# Reading the surface of a Salvia SUMO with an antibody Fv

A lysine sits on a strand of this target, just past the end of a loop, offering a positive charge on a long, flexible arm. Nearby lie a patch of hydrophobic side chains and a loop rich in acids. The protein is the small ubiquitin-related modifier (SUMO) from Salvia, and the binder is an antibody Fv made of a heavy (VH) and a light (VL) variable domain.

Target sequence: MGESTTADQRKVAISIKSQDGDKMFFRVARDKKIQELLKIYCKGKNYLYREVSFIHNGDRIQPNQTLFQLGIEDGDEIAAMQHQSGGGNLSAFA

Starting design: VH: QVQLVQSGAEVKKPGASVKVSCKASGYTSPHVPIHWVRQAPGQGLEWMGWILPMRGITNYAQKVQGRVTMTADTSTSTAYMDLRSLRSDDTAVYYCARSTPGGGLGVWGQGTTVTVSS VL: DIVMTQTPLSLSVTPGQPASISCKSSQSLVDFDGNSALYWYLQKPGQPPQLLIYEASNRESGVPDRFSGSGSGTDFTLKISRVEAEDVGIYYCMQHLLFTATFGQGTKVEIK

The two are predicted to dock like this:
């Protein structure tokens, strides 16, 4: 059968870009919870996970969702934003 | 069952362009990449790039970067590959292929022969 | 870019005998999920390629179980346990770890 339930398990290649422009690249199944990926990214960058906001298509990522639920596709880029105390990066949402 | 049907054979002169079409029938998602692969006579397979039809996102092989444009029309389920500034070594069979969930190329078009000769 | 190297480039096999094809990548093909982004294709004479094995070891639907893939990381093998006349053609490995893909040179399999 064509595009059945296995479509949400499809592997995609994506990047996560830090504010300094550095990118890390991942190939990952869309049924993976995004939090797993984001935590590995933070470990690789020596970031504290809870001090980083992740943005996809202008929206803050909900960490308990899968890549499929977030609508993440091949070639998509996630922005990693370290926030400031008392102000944050609200201006980065646009 | 998804089938990919490609446009017919083309004969071109050096310096011309060619645009090959690849129409999908059956159930297909515009969120699944369409790849283009070519094969020169007596040679192996050479990957050229892919397009994600829903978003128009493309990635090209370095060898053809700057000469190729891949597009898609989701309303007709058709992908296109436009190769410009043709040379004799672009003579090949051009295939489109659809990605599977695991990342392989599970459905292939029948191929389009493009001959570039003076 | 990731280079894919196949050996041998040509193989003559007596019908009913096994065949083995090696594919090596210039760098690891292991993805985030721990799978190898390595694929095997058969191109029969006059036909488009067809997918045989995905992610190194999984047979595509409809592929006979005499085909098996193995390996992880950089070293991969395709085995045909008993070669039949319909198995004649050129076998390719392909990597698709990130945004681009690369094929090996191909291995021509013939019946003698």
């Amino acid at each position: 059968m064509g595009e059945s339930t296995t479509a949400d398990q499809r592997k995609v290649a994506i990047s996560i870009k830090s504010q300094d422009g550095d990118k890390m690249f991942f190939r990952v199944a869309r049924d993976k919870k995004i939090q797993e990926l984001l935590k590995i990214y933070c470990k690789g960058k020596n970031y504290l996970y809870r001090e980083v906001s992740f943005i996809h298509n202008g929206d803050r990522i909900q960490p308990n969702q899968t890549l499929f639920q977030l609508g993440i596709e091949d070639g998509d880029e996630i922005a990693a934003m370290q926030h400031q105390s008392g102000g944050g990066n609200l201006s980065a949402f646009a | 069952q998804v089938q990919l049907v490609q446009s017919g054979a083309e004969v071109k002169k050096p310096g011309a362009s060619v645009k090959v079409s690849c129409k999908a029938s059956g159930y297909t998602s515009p969120h699944v990449p369409i790849h283009w692969v070519r094969q020169a006579p007596g040679q192996g397979l050479e990957w050229m790039g892919w397009i994600l039809p829903m978003r128009g996102i493309t990635n090209y092989a370095q060898k053809v970067q700057g000469r190729v444009t891949m597009t898609a029309d989701t309303s007709t389920s058709t992908a296109y590959m436009d190769l410009r500034s043709l040379r004799s070594d672009d003579t090949a069979v051009y295939y489109c292929a659809r990605s599977t969930p695991g990342g392989g190329l599970g459905v292939w078009g029948q191929g389009t022969t493009v001959t570039v000769s003076s | 870019d990731i280079v894919m190297t196949q050996t041998p480039l040509s193989l003559s096999v007596t019908p009913g005998q096994p065949a083995s094809i090696s594919c090596k990548s210039s760098q690891s093909l292991v993805d985030f999920d721990g799978n190898s982004a390595l694929y095997w294709y058969l191109q029969k004479p006059g036909q488009p390629p067809q997918l045989l094995i995905y992610e190194a070891s999984n047979r595509e639907s409809g592929v006979p179980d005499r085909f098996s893939g193995s390996g992880s990381g950089t070293d991969f093998t395709l085995k045909i346990s008993r070669v039949e006349a319909e198995d004649v053609g050129i076998y390719y490995c392909m990597q698709h770890l990130l945004f681009t893909a690369t094929f090996g040179q191909g291995t021509k399999v013939e019946i003698k």

All structures and outcomes here come from a structural model, so they are plausible predictions that no experiment has checked. Residues are numbered sequentially along each chain, not by an antibody scheme.

In the starting design, that lysine, target Lys11, meets VL Asp31, Asp33, Asn35 and Glu55. VL Phe32, Leu98 and Phe99 cover the hydrophobic surface around target Phe25 and Phe26, while VH faces the acidic loop carrying target Glu73, Asp74 and Asp76. Each mutant is made from the best design so far, the incumbent, and compared with it.

## 1. VH proline 101 to asparagine

Changing VH proline 101 to asparagine, in CDR-H3, is predicted to be neutral. The proline rests against target Thr6 and Arg10, and its backbone hydrogen-bonds to that of Lys11. Asparagine keeps the Arg10 and Lys11 contacts and exchanges the packing on Thr6 for a hydrogen bond to its backbone. The trade appears even, and the starting design remains the incumbent.

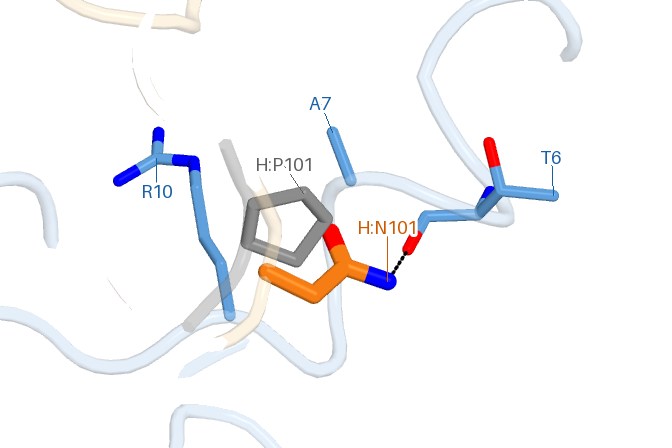
VH proline 101 (gray) to asparagine (orange), with target Thr6, Ala7 and Arg10 in blue. Each close-up shows one of several predicted models, with close polar atoms joined by dashes; the text counts only contacts that most of the models share.

## 2. VH histidine 31 to asparagine

With VH histidine 31 changed to asparagine, predicted binding is essentially unchanged. This CDR-H1 histidine touches and hydrogen-bonds to target Glu73, while its backbone bonds to Arg10. Asparagine retains only the backbone bond. VH Pro33 gains contact with target Arg10, and some other contacts slip away. The histidine's link to Glu73 seems dispensable here, but the substitution is not kept.

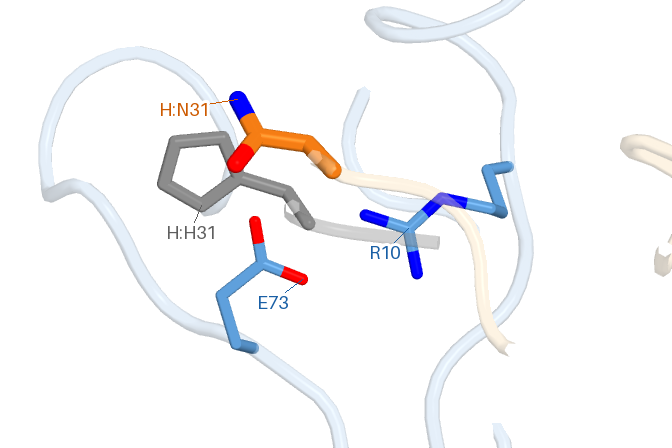
VH histidine 31 to asparagine, beside target Arg10 and Glu73.

## 3. VH glycine 102 to tyrosine

This mutant takes VH glycine 102 to tyrosine, and predicted affinity rises. The CDR-H3 glycine only grazes target Arg27, and tyrosine makes similarly faint contact with Gln9 and Lys11, so the contacts do not explain the gain. One possibility is that replacing a flexible glycine steadies the loop. The mutant becomes the incumbent.

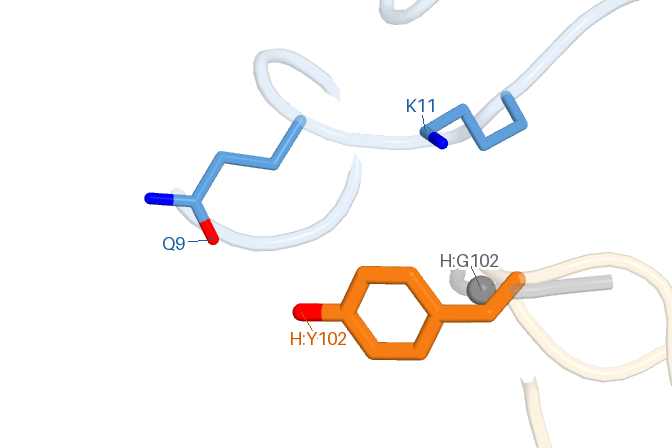
VH glycine 102 to tyrosine, with target Gln9 and Lys11.

## 4. VL leucine 97 to tyrosine

Switching VL leucine 97 to tyrosine leaves predicted binding about the same. Leucine, in CDR-L3, uses its backbone to hydrogen-bond to target Arg27, whereas tyrosine lies against that arginine. Meanwhile, VL Asp33 loses its packing against target Lys11, Val28 and Ala29. Gains and losses may cancel, and leucine stays.

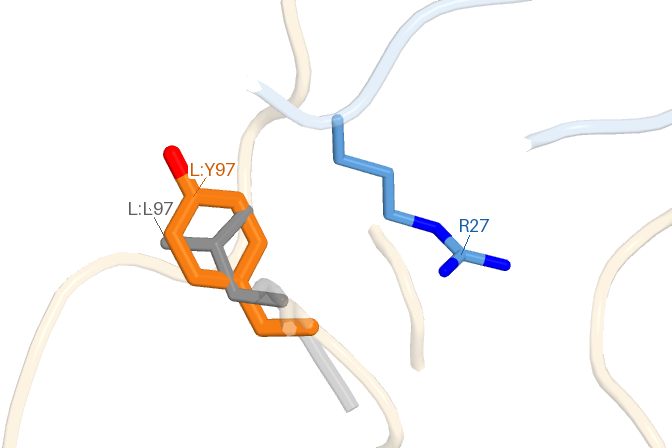
VL leucine 97 to tyrosine, next to target Arg27.

## 5. VH proline 101 to tryptophan

The substitution of VH proline 101 to tryptophan is predicted to impair binding. Tryptophan preserves the contacts with target Thr6, Arg10 and Lys11 and even adds Gln9, so no lost contact accounts for the decline. Since the smaller asparagine is tolerated in mutant 1, the bulky ring may be awkward to accommodate. The incumbent keeps its proline.

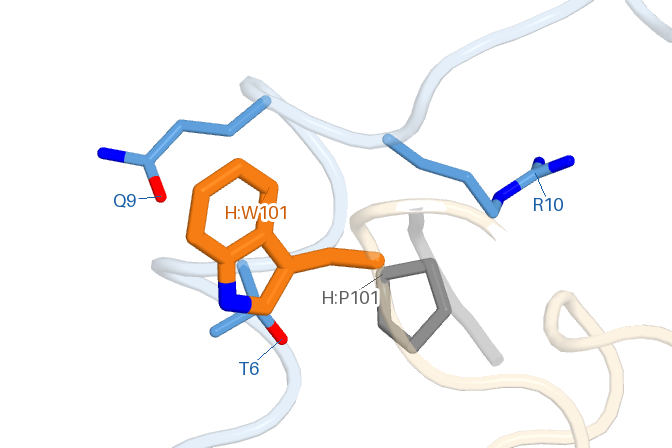
VH proline 101 to tryptophan, with target Thr6, Gln9 and Arg10.

## 6. VL aspartate 33 to tyrosine

On changing VL aspartate 33 to tyrosine, predicted affinity falls sharply. This CDR-L1 aspartate forms salt bridges with target Lys11 and Lys32, nestles against Val28 and Ala29, and hydrogen-bonds to the Ala29 backbone. The mutant cannot be placed reliably on the target, so its contacts are unknown. A large neutral ring is probably a poor replacement for a compact acid between lysines, and aspartate is retained.

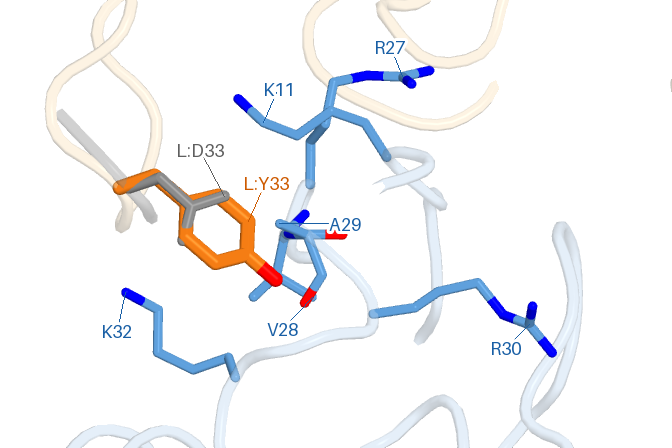
VL aspartate 33 to tyrosine, overlaid on the earlier design's pose, with target residues including Lys11, Val28, Ala29 and Lys32.

## 7. VL leucine 97 to aspartate

Taking VL leucine 97 to aspartate is predicted to be strongly deleterious. An acid might seem a natural partner for target Arg27, but leucine bonds to that residue through its backbone, and the mutant yields no trustworthy complex. Because leucine and tyrosine both serve here, a bulky, uncharged side chain may be needed to support the loop. The incumbent stands.

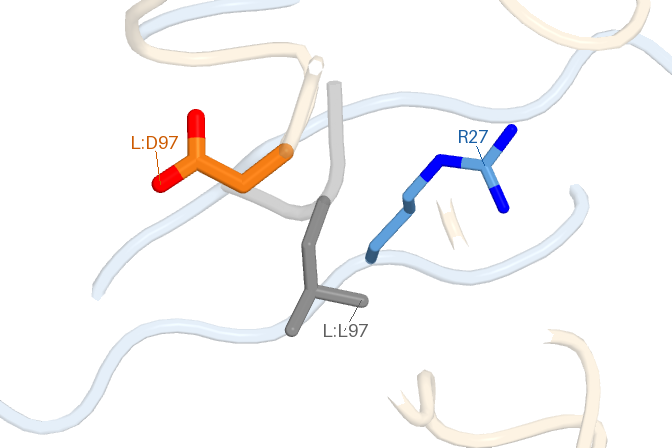
VL leucine 97 to aspartate, shown with target Arg27.

## 8. VH arginine 55 to phenylalanine

The mutant carrying VH arginine 55 to phenylalanine is expected to be a much weaker binder. From CDR-H2, arginine lies along target Glu73, forms a salt bridge with Asp76 and hydrogen-bonds to the Gly71 backbone. Phenylalanine offers this acidic loop neither a charge nor a side-chain hydrogen bond, which may be why the model finds no convincing arrangement. Arginine remains.

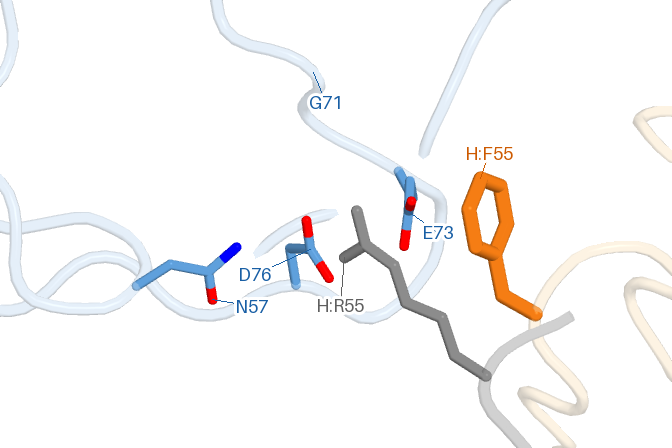
VH arginine 55 to phenylalanine, with target Asn57, Gly71, Glu73 and Asp76.

## 9. VL phenylalanine 99 to threonine

When VL phenylalanine 99 goes to threonine, predicted binding is greatly reduced. The CDR-L3 ring spans target Ala13, Ile14, Phe25 and Gly75, touching segments far apart in sequence. The mutant's placement is uncertain, but threonine is presumably too small and polar to cover that surface. The substitution is dropped.

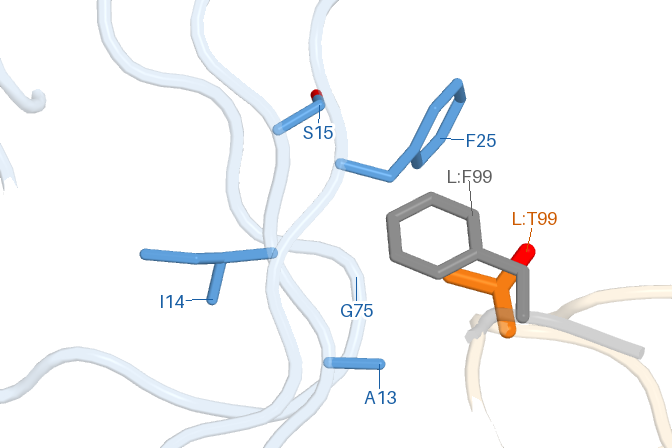
VL phenylalanine 99 to threonine, among target Ala13, Ile14, Ser15, Phe25 and Gly75.

## 10. VL leucine 98 to tyrosine

Changing VL leucine 98 to tyrosine is predicted to improve binding. Both side chains reach from CDR-L3 to target Phe25 and Phe26. The mutant loses a backbone hydrogen bond to target Arg27, along with the packing of VL Asp33 against target Ala29. It gains no new partner, so the benefit may come from an aromatic ring fitting the phenylalanines better. VL Tyr98 joins VH Tyr102 in the incumbent.

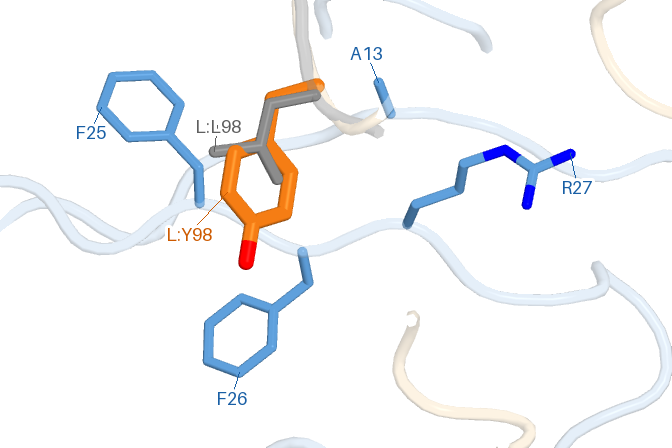
VL leucine 98 to tyrosine, with target Ala13, Phe25, Phe26 and Arg27.

## 11. VL asparagine 35 to tyrosine

Here VL asparagine 35 goes to tyrosine, and predicted affinity falls. The CDR-L1 asparagine hydrogen-bonds to target Lys11, while tyrosine merely brushes it. A short polar side chain seems better placed to meet the lysine's amino group than a long aromatic one. The incumbent is unchanged.

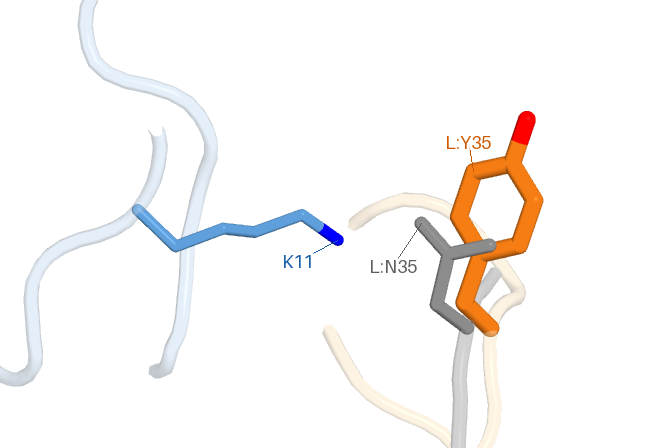
VL asparagine 35 to tyrosine, beside target Lys11.

## 12. VL glutamate 55 to lysine

Converting VL glutamate 55 to lysine is predicted to impair binding severely. The glutamate, in CDR-L2, forms a salt bridge with target Lys11. No dependable structure emerges for the mutant, but reversing the charge would be expected to turn that attraction into repulsion. Glutamate is kept.

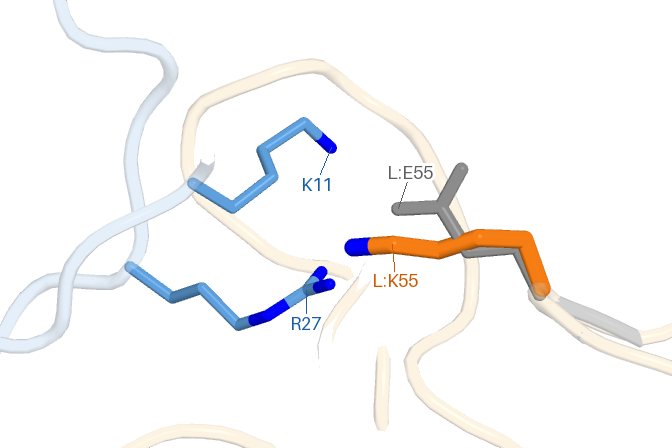
VL glutamate 55 to lysine, superimposed on the earlier design's pose, with target Lys11 and Arg27.

## 13. VL asparagine 35 to aspartate

The substitution of VL asparagine 35 to aspartate is predicted to be beneficial. The hydrogen bond to target Lys11 becomes a salt bridge. Unlike tyrosine, aspartate preserves the side chain's size while adding a complementary charge, a likely reason for the gain. More distant shifts may contribute too: VH Ser29 and Val32 now engage target Asp8, and VH His31 reaches target Thr5. Aspartate is carried forward.

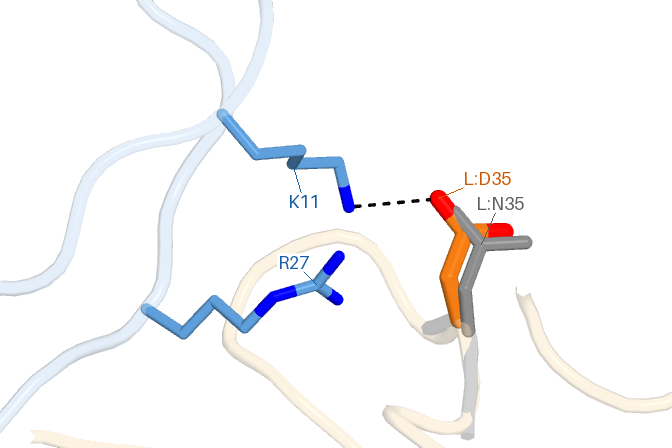
VL asparagine 35 to aspartate, with target Lys11 and Arg27.

## 14. VH proline 101 to asparagine

Made in the current incumbent, VH proline 101 to asparagine reduces predicted binding. Proline now sits against target Asp8 and Arg10 and shares backbone hydrogen bonds with Arg10 and Lys11. Asparagine keeps only the Arg10 packing and the Lys11 bond. The recent CDR-H1 contacts with target Thr5 and Asp8 also vanish, although VH His31 gains a backbone bond to Arg10.

The same substitution is neutral in mutant 1, which suggests that proline's value depends on the interface around it. Proline stays.

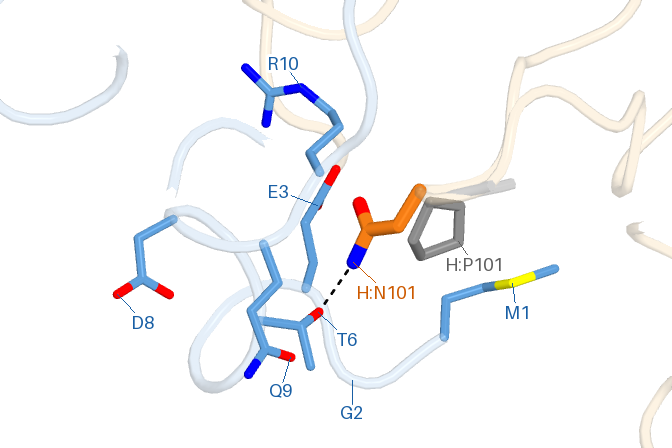
VH proline 101 to asparagine, with target residues including Thr6, Asp8, Gln9 and Arg10.

## 15. VH arginine 55 to lysine

With VH arginine 55 changed to lysine, the Fv is expected to be a weaker binder. Lysine preserves the salt bridges that arginine now makes with target Glu73 and Asp76, but loses the hydrogen bond to the Gly71 backbone. Elsewhere, VH Arg98 gains a salt bridge with target Asp8 as other VH contacts with Asp8 and Gln9 disappear.

The penalty is milder than for phenylalanine, suggesting that charge does part of the job and arginine's broad hydrogen-bonding tip adds to it. Arginine is retained.

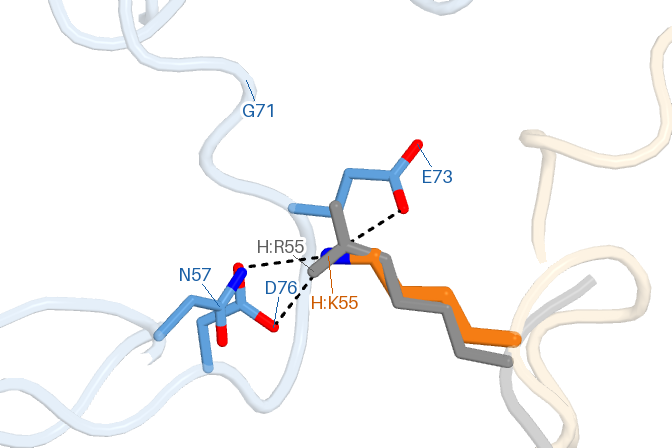
VH arginine 55 to lysine, near target Asn57, Gly71, Glu73 and Asp76.

## What this target wants

The best design in the series is mutant 13, which combines VH glycine 102 to tyrosine, VL leucine 98 to tyrosine and VL asparagine 35 to aspartate. Its predicted binding is greatly improved over the start, and its interface is modelled with confidence.

Final design: VH: QVQLVQSGAEVKKPGASVKVSCKASGYTSPHVPIHWVRQAPGQGLEWMGWILPMRGITNYAQKVQGRVTMTADTSTSTAYMDLRSLRSDDTAVYYCARSTPYGGLGVWGQGTTVTVSS VL: DIVMTQTPLSLSVTPGQPASISCKSSQSLVDFDGDSALYWYLQKPGQPPQLLIYEASNRESGVPDRFSGSGSGTDFTLKISRVEAEDVGIYYCMQHLYFTATFGQGTKVEIK

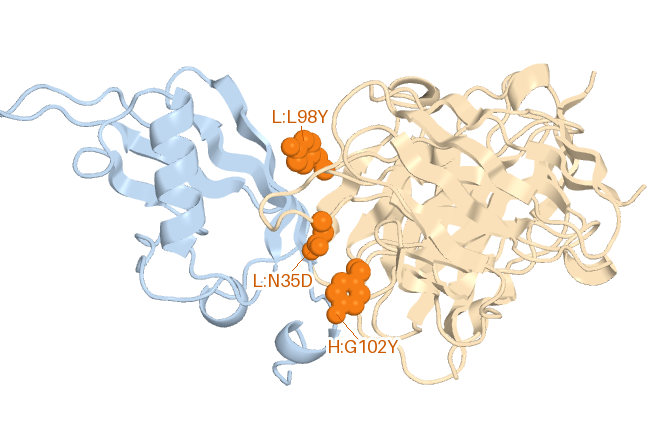
The whole final complex, with the target in pale blue, the binder in pale orange and side chains that differ from the start as orange spheres.

Around target Lys11, the predictions favor acids: VL Asp33, Asp35 and Glu55, accompanied by the untested Asp31. Over the hydrophobic strands they favor aromatic rings, with tyrosine at VL 98 and phenylalanine at VL 99. VL Phe32 also lies against a target strand and helix, though no mutant probes it.

For the target's acidic loop, the preferred partner is arginine at VH 55, which supplies both charge and a hydrogen bond to the backbone. Near target Arg10, the predictions favor proline at VH 101 and tyrosine at VH 102, both of which rest against that arginine in the final complex.

The choices to avoid, on this computed evidence, are tyrosine at VL 33 or 35, a positive charge at VL 55, an acid at VL 97, a small polar residue at VL 99 and tryptophan at VH 101. In the final setting, even asparagine at VH 101 or lysine at VH 55 is predicted to cost affinity.